Mutations in a minibinder designed against S-adenosylmethionine decarboxylase proenzyme

The target was S-adenosylmethionine decarboxylase proenzyme from Planctomycetaceae, or possibly one domain of it.

Target sequence: MEHLGQHVIIELWGCQESVINDAALVRTAMLDAVRAANATLLDLNVHMFSPHGVTGVAVLSESHLSVHSWPEYGYVAADVFTCGNTTKPQAAAETLKRHFGSTHTVVTELRRGEFPKPAPSSAKAGKKKHNRPALAEPAAV

Starting minibinder sequence: ESLEEKIEKFVEEEFEKAKKLDGNRPFTLLILLTTKDGDEVFVRVFFEKKGNKWEGEMKIKIKKANQ

A model of the two together, with the target as the first chain:
Amino acid sequence: MEHLGQHVIIELWGCQESVINDAALVRTAMLDAVRAANATLLDLNVHMFSPHGVTGVAVLSESHLSVHSWPEYGYVAADVFTCGNTTKPQAAAETLKRHFGSTHTVVTELRRGEFPKPAPSSAKAGKKKHNRPALAEPAAV
Amino acid sequence: ESLEEKIEKFVEEEFEKAKKLDGNRPFTLLILLTTKDGDEVFVRVFFEKKGNKWEGEMKIKIKKANQ
């Protein structure tokens, strides 16, 4: 086990305003997302804000799933943290996309609790680089 | 502009935002798009910094809406 958990940060854009501003529909989406992630629900709280917006927090045996909506922008911020190797947090993101009608969803997967390792020994400097700028960052100083 | 070119531009934009989240550690982007024609696009890119440069390994799957 090289890390303790998987954390996915989810940006859902192009969502249907009426759906993401409805606490009952958000609650249903979160229940389905927990099932899709193969996670175990312990508690779920969903709160509707005035004049708009919904926050939901699901406590899982595996950690959590949370959402917050900005209906005025058609946007939901969500995150799923799970431990172990049987959960499927990406499936939660796909489920939320379907429920909210998001047209473009971005998921960033991060490892959490990664155990420290010794620096790798330097055998030889590799000179083969795929130096294509399509996905490269600008050179750092 | 082809669909592939639009996807590549979007991935580059999202890479720039995401690399700010966790410094130099490797991360994966998953991008799920529904096009105007109803096509479902799934993109998975694993990013990792080797030396002073980021490298991305990208896989794309497209499910046509009705074909």

All structures and binding effects described here were computed, and none was measured.

Round 1 made the mutation Thr34Leu in the binder's first strand, and predicted binding was reduced relative to the starting design. Thr34 had hydrogen-bonded to target Lys97, and its backbone had paired with that of target Thr103. Leucine kept the pairing and the contact with Thr103, but it has no hydroxyl to offer the lysine. The pose shifted, and the salt bridge from binder Glu40 to Lys97 also disappeared, suggesting that a small polar residue suited this spot. The starting design remained the running best.

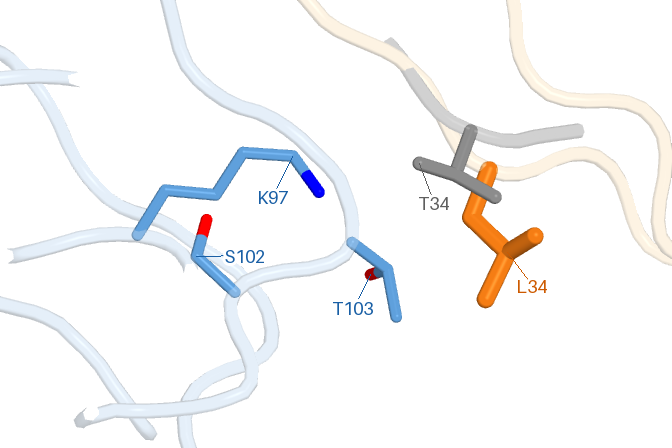
Thr34Leu beside target Lys97, Ser102 and Thr103, with the old side chain in gray, the new one in orange and the target's residues in blue. Throughout, dashed lines are the polar contacts of just the one model drawn; the text follows the consensus of the predictions, so the two can differ.

In round 2, Lys19Phe/Leu30Phe scored far below the running best. In the binder's helix, Phe19 reached target His130, whereas the lysine had had no steady partner. In the first strand, Phe30 reproduced the contacts of leucine, lying against target Gln90 and Val107 and keeping the backbone hydrogen bond to Val107. These contacts did not explain the decline, and neither mutation could be blamed individually.

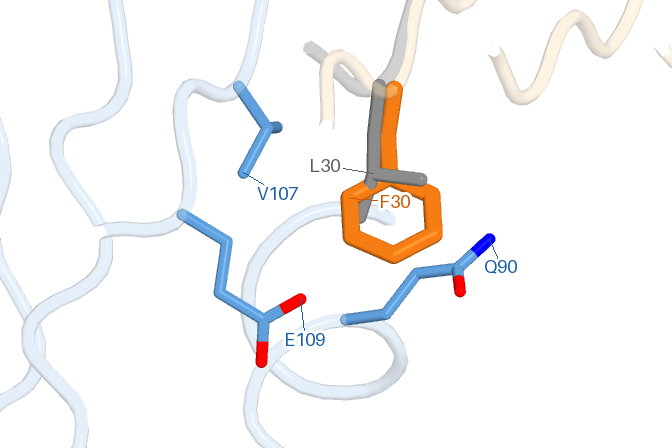
Leu30Phe with target Gln90, Val107 and Glu109.

Round 3 introduced Asp22Val into the binder's helix, and predicted binding was improved. The aspartate had only grazed Leu110, on a target strand, whereas valine packed against it. Replacing a carboxylate with a small hydrocarbon side chain probably gave the leucine a more compatible neighbour, enough to outweigh the lost contact between binder Leu21 and target Thr108. This variant became the running best.

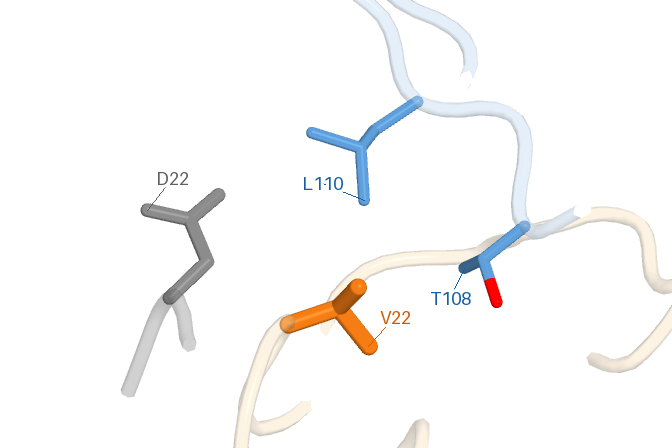
Asp22Val with target Thr108 and Leu110.

With Phe10Asp in round 4, predicted binding was essentially unchanged. This helix position had rested on target Val106, and in a shifted pose the aspartate instead touched and hydrogen-bonded to target His104. Binder Leu29 and Ile31 lost their respective contacts with target Thr108 and Val106. The new polar interaction may have offset the lost packing, and the aromatic ring appeared dispensable. The mutation was not carried forward.

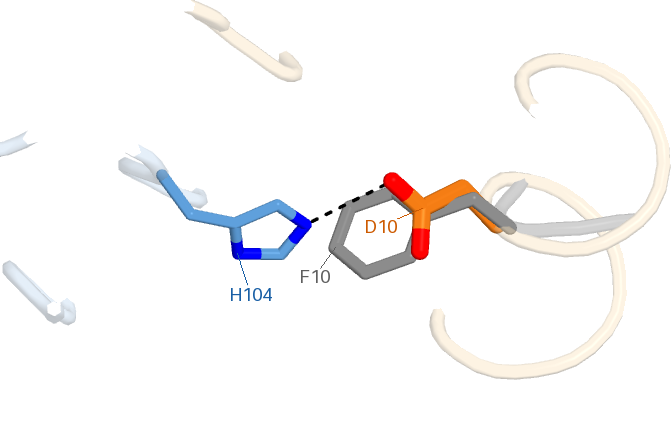
Phe10Asp near target His104, with the old binder laid onto the new pose.

Round 5 combined Leu29Glu/Phe42Met, and computed binding went down sharply. Glu29, in the first strand, stayed against target Thr108 and added a hydrogen bond to it. Met42, in the second strand, only brushed target Glu94, as the phenylalanine had. The pose moved. Placing a charge between the two proteins may have cost more than the hydrogen bond returned, but the loss of the ring at position 42 could also have mattered.

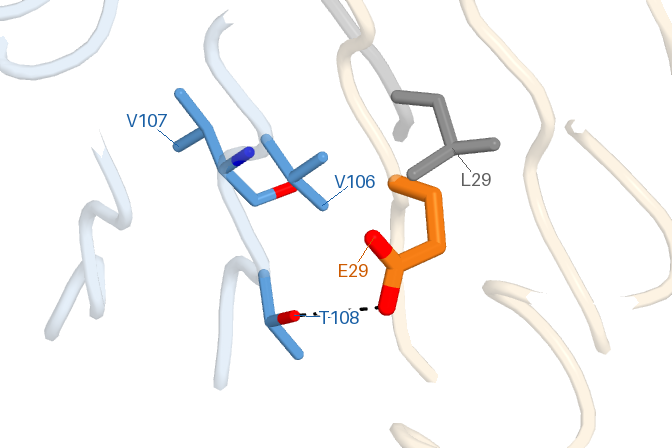
Leu29Glu with target Val106, Val107 and Thr108.

Leu21Phe, in round 6, scored about level with the running best. From the binder's helix, leucine had made only glancing contact with target Ile9 and Leu110, while the larger ring packed against target Ile9 and Thr108. Binder Arg25, however, now lay close to the like charge of target Arg112. The extra packing brought no net benefit, and Leu21 was retained.

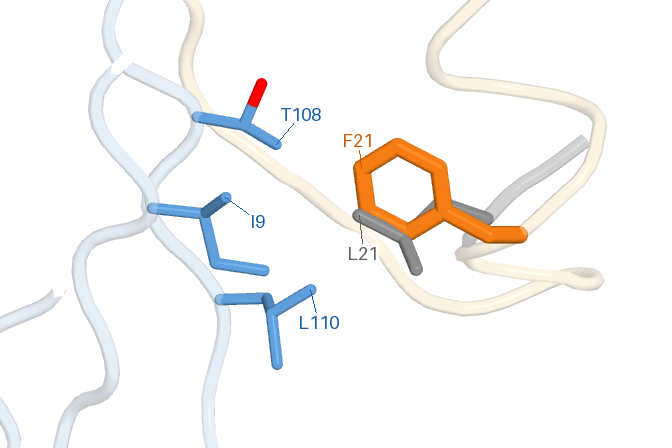
Leu21Phe with target Ile9, Thr108 and Leu110.

Round 7 tested Phe15Arg, which made no appreciable difference to predicted binding. Phe15, in the helix, had touched Ala136 in the target's C-terminal tail. Arginine found no lasting partner, and the pose shifted. Since the contact could be given up at no evident cost, it probably contributed little. The running best stayed the same.

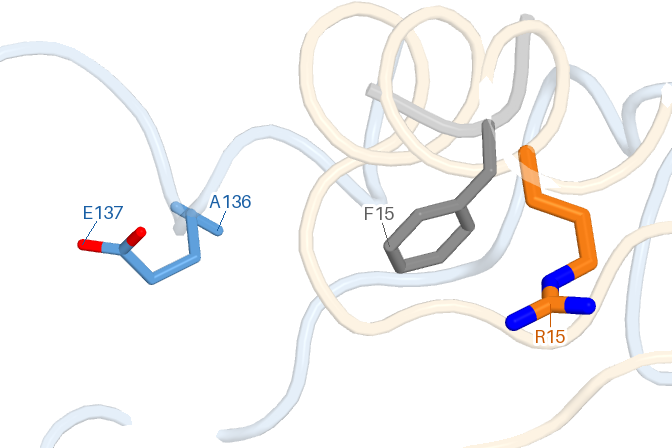
Phe15Arg with target Ala136 and Glu137.

In round 8, Leu29Phe/Leu33Gln was predicted to destabilize the complex greatly. Both leucines belonged to the binder's first strand, where Leu29 had lain against target Thr108 and Leu33 against target His104. The variant could not be placed reliably on the target, so its contacts were unknown. Added bulk at one position or added polarity at the other might have disturbed the strand, but the two effects could not be separated.

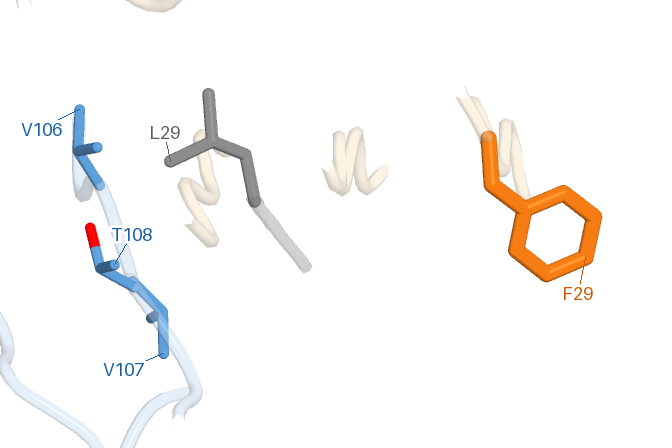
Leu29Phe near target Val106, Val107 and Thr108, with the variant laid onto the earlier design's pose.

Round 9 made the single mutation Ile31Gln, and predicted binding was severely reduced. Ile31 had packed against target Val106 from the middle of the first strand. With glutamine there, the position of the binder on the target became uncertain. Isoleucine is hydrophobic and favors strand conformations, so a flexible polar replacement plausibly removed support for both the interface and the binder's own sheet.

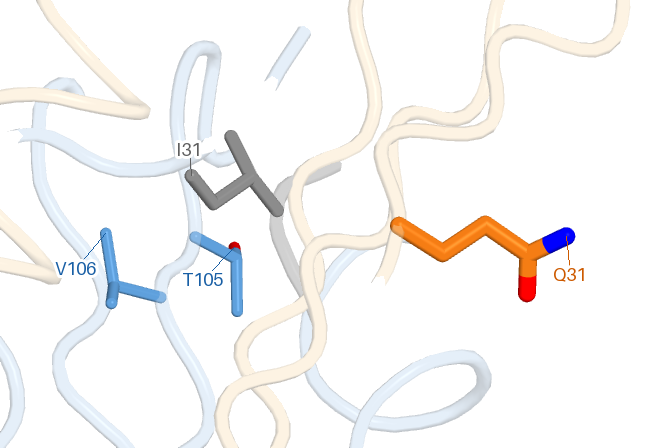
Ile31Gln near target Thr105 and Val106, with the variant laid onto the earlier design's pose.

Thr34Phe followed in round 10 and scored far below the running best. The backbone still paired with target Thr103, but the hydrogen bond to target Lys97 was gone. In the altered pose, binder Leu33 left target His104, and binder Arg25 approached target Arg112. Leucine and phenylalanine had now both lowered predicted binding at this position, consistent with a preference for threonine's hydroxyl, its small size or both.

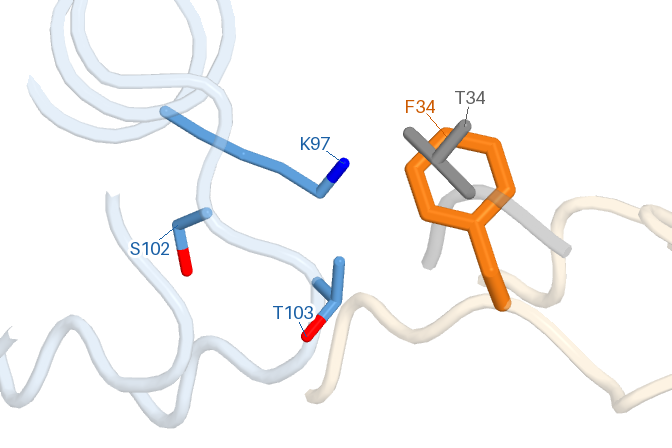
Thr34Phe with target Lys97, Ser102 and Thr103.

In round 11, Glu12Gln/Ala18Pro sent computed binding steeply down. Both sites lay in the binder's helix. Gln12 lost the contact that glutamate had made with target Pro138, while Pro18 pressed against target Thr108, which alanine had scarcely reached. The pose changed, and binder Val22 came away from target Leu110. Proline cannot donate a backbone hydrogen bond and may have distorted the helix, although its effect was not tested alone.

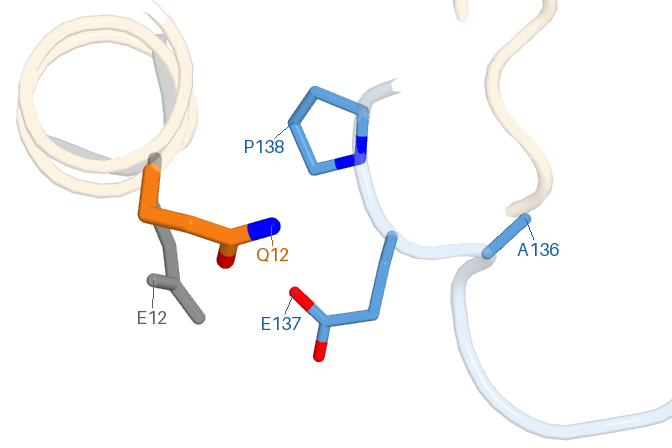
Glu12Gln near target Ala136, Glu137 and Pro138, with the old binder laid onto the new pose.

Round 12 paired Leu30Lys/Lys53Glu, and predicted binding was again much reduced. Lys30 kept the backbone bond and packing with target Val107 but lost leucine's contact with target Gln90. As the pose shifted, binder Arg44 also lost its hydrogen bond to Gln90, and binder Thr28 gained a contact with target Glu109. Position 53, in the third strand, had no stable target contact before or after. Disruption around Gln90 was a possible cause, but the charge reversal at position 53 could not be excluded.

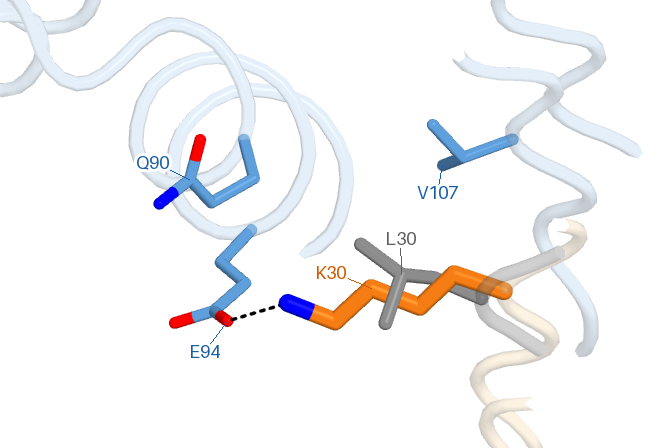
Leu30Lys with target Gln90, Glu94 and Val107.

Leu30Tyr, in round 13, left predicted binding about where it had been. In a shifted pose, tyrosine preserved the contacts with target Gln90 and Val107 and extended to Glu94 on the target's helix, forming a hydrogen bond. The site therefore had room for an aromatic ring, so bulk alone was an unlikely explanation for round 2. The added hydrogen bond gave no clear advantage, and the mutation was set aside.

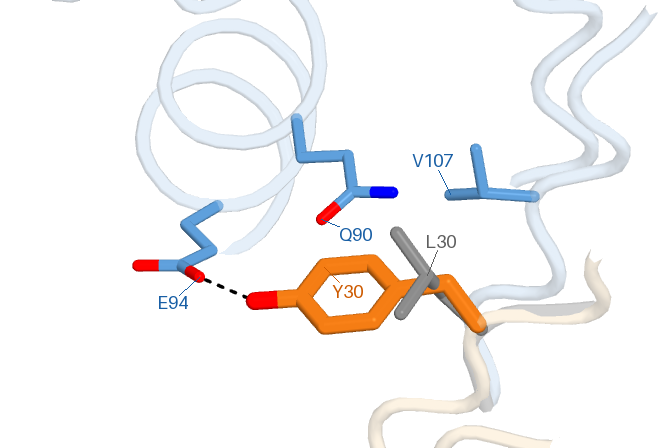
Leu30Tyr near target Gln90, Glu94 and Val107, with the old binder laid onto the new pose.

Round 14 tried Ile31Thr, which was predicted to destabilize the complex considerably. Threonine lost the packing against target Val106 and made only marginal contact with target Thr105. The pose moved, and binder Leu29 separated from target Thr108. Threonine shares isoleucine's branching next to the backbone, so this result and that of glutamine together suggested that the position needed hydrophobic bulk as well as a liking for strands.

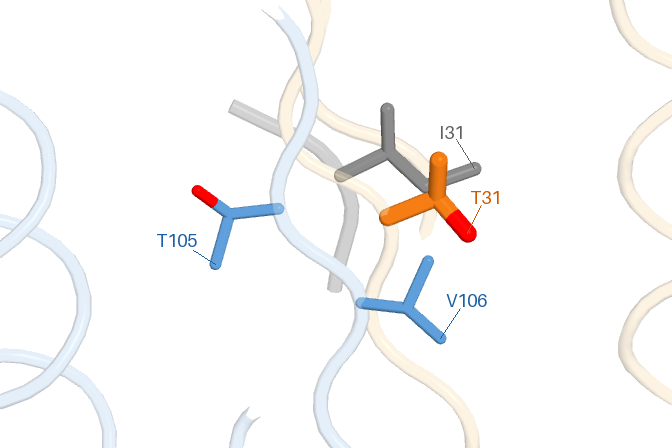
Ile31Thr with target Thr105 and Val106.

With Leu32Asn in round 15, computed binding went down by a wide margin. From the first strand, Leu32 had bridged Glu94 and Lys97 on the target's helix and Thr105 on its strand. Asparagine kept the backbone bond to Thr105 but packed only against Lys97. In the shifted pose, binder Arg44 lost its hydrogen bond to target Gln90, and binder Arg25 neared target Arg112. Leucine had probably covered the nonpolar portions of these polar target side chains, a role poorly suited to an amide.

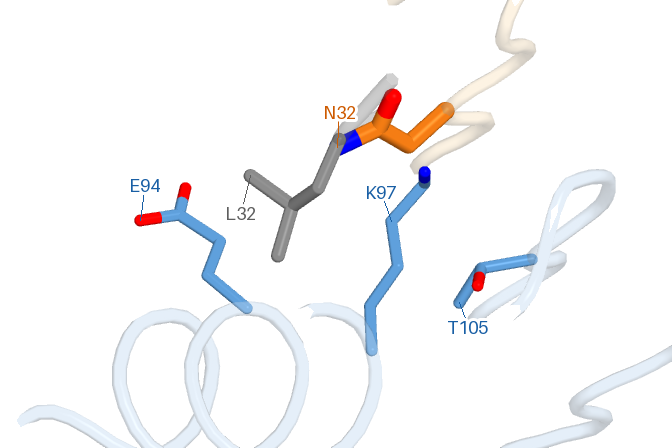
Leu32Asn with target Glu94, Lys97 and Thr105.

Round 16 placed Asn52Glu in a binder loop, and predicted binding was effectively unchanged. Neither side chain held a consistent contact with the target. The pose shifted and brought binder Arg25 near target Arg112, but the added negative charge formed no steady salt bridge. The position seemed peripheral, and the design from round 3 remained the running best.

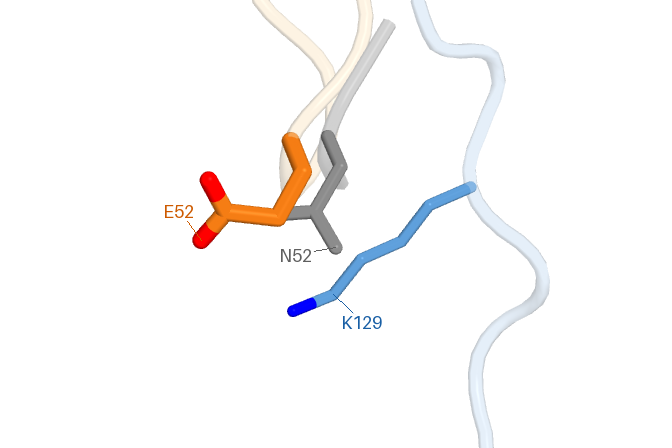
Asn52Glu near target Lys129, with the old binder laid onto the new pose.

In round 17, Phe10Val/Leu30Thr scored above the running best and replaced it. Val10 gave up phenylalanine's contact with target Val106 and only skimmed target His104. Thr30 kept the backbone bond to target Val107 and exchanged leucine's packing for a hydrogen bond to target Gln90. In the new pose, binder Glu14 hydrogen-bonded to His104, binder Phe27 settled against target Thr108, and binder Arg25 sat near target Arg112. Binder Leu29 and Ile31 lost their packing on the target, and binder Arg44 lost its hydrogen bond to Gln90. The smaller side chains may have allowed a better seating of the binder, but neither could be credited alone.

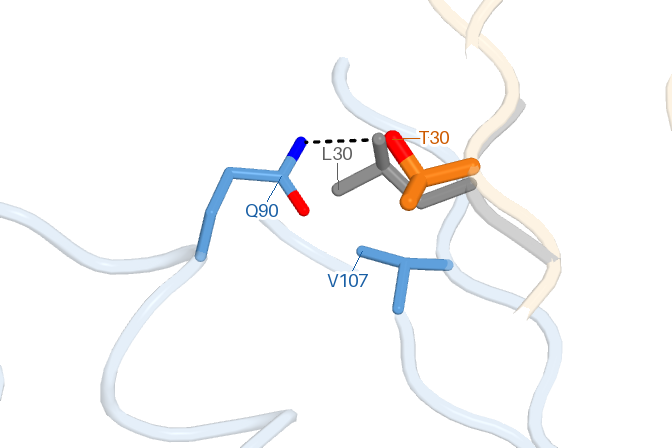
Leu30Thr near target Gln90 and Val107, with the old binder laid onto the new pose.

Round 18 added Arg44Gln to this new running best, with little effect on predicted binding. Arg44, in the second strand, had lain against target Gln90 and formed a salt bridge with target Glu109. Glutamine lost the bridge and hardly reached Gln90, and binder Met58 left target Leu135 as the pose shifted. The salt bridge evidently added little, as is common for charge pairs near solvent. The mutation was not adopted.

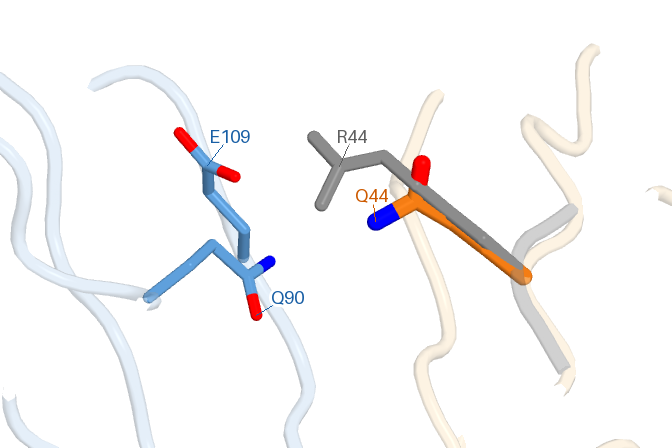
Arg44Gln with target Gln90 and Glu109.

In round 19, Glu14Phe/Gly51Thr greatly reduced predicted binding. Phe14, in the helix, still packed against target Val106 but could not keep glutamate's hydrogen bond to target His104. Loop position 51 had no steady target contact with either residue. The pose shifted, restoring the contact of binder Ile31 with Val106 while binder Thr34 stopped packing on target Thr103. Either the missing hydrogen bond or the loss of a flexible loop glycine could have been responsible.

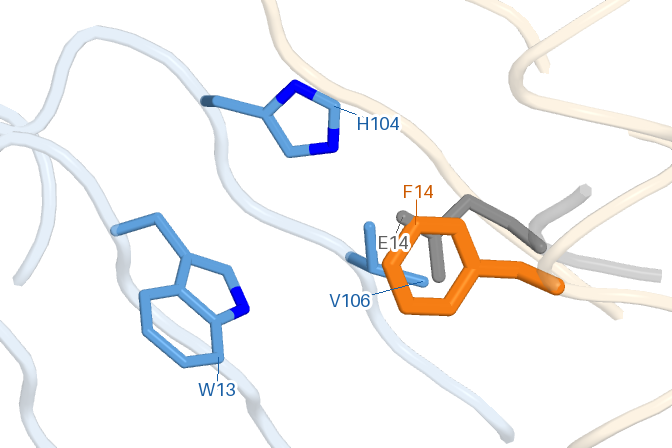
Glu14Phe with target Trp13, His104 and Val106.

The best design overall was that of round 17, carrying Phe10Val/Asp22Val/Leu30Thr. It scored far above the starting design, and its interface was predicted with confidence.

Final minibinder sequence: ESLEEKIEKVVEEEFEKAKKLVGNRPFTLTILLTTKDGDEVFVRVFFEKKGNKWEGEMKIKIKKANQ

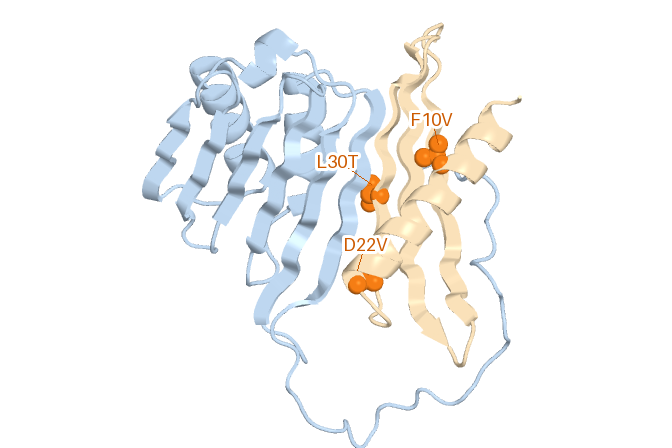
The whole final complex, with the target in pale blue, the binder in pale orange and the side chains that differ from the start as orange spheres.

Against this target, the predictions favored a binder strand paired along the exposed edge of a target strand, with backbone hydrogen bonds from binder positions 28, 30, 32 and 34 to target Glu109, Val107, Thr105 and Thr103. They favored leucine at position 32, between the target's helix and strand, and a small hydroxyl-bearing residue at 34, beside target Lys97. Position 31 preferred hydrophobic isoleucine even though it no longer packed on the target in the final pose, hinting at a role in supporting the binder itself. Position 30 accepted leucine or tyrosine and, alongside Val10, a threonine bonded to target Gln90. On the binder's helix, the predictions favored a small hydrophobic residue at 22 against target Leu110, and the best design kept Glu14 as a partner for target His104.

The clearest changes to avoid were polar residues at binder positions 31 and 32 and larger hydrophobic ones at 34. Paired mutations gave weaker grounds for caution about a proline in the helix or replacement of binder Leu29 and Leu33. Extra packing at binder position 21, the contact of position 15 with the target's tail and the salt bridge at 44 made little difference to predicted binding.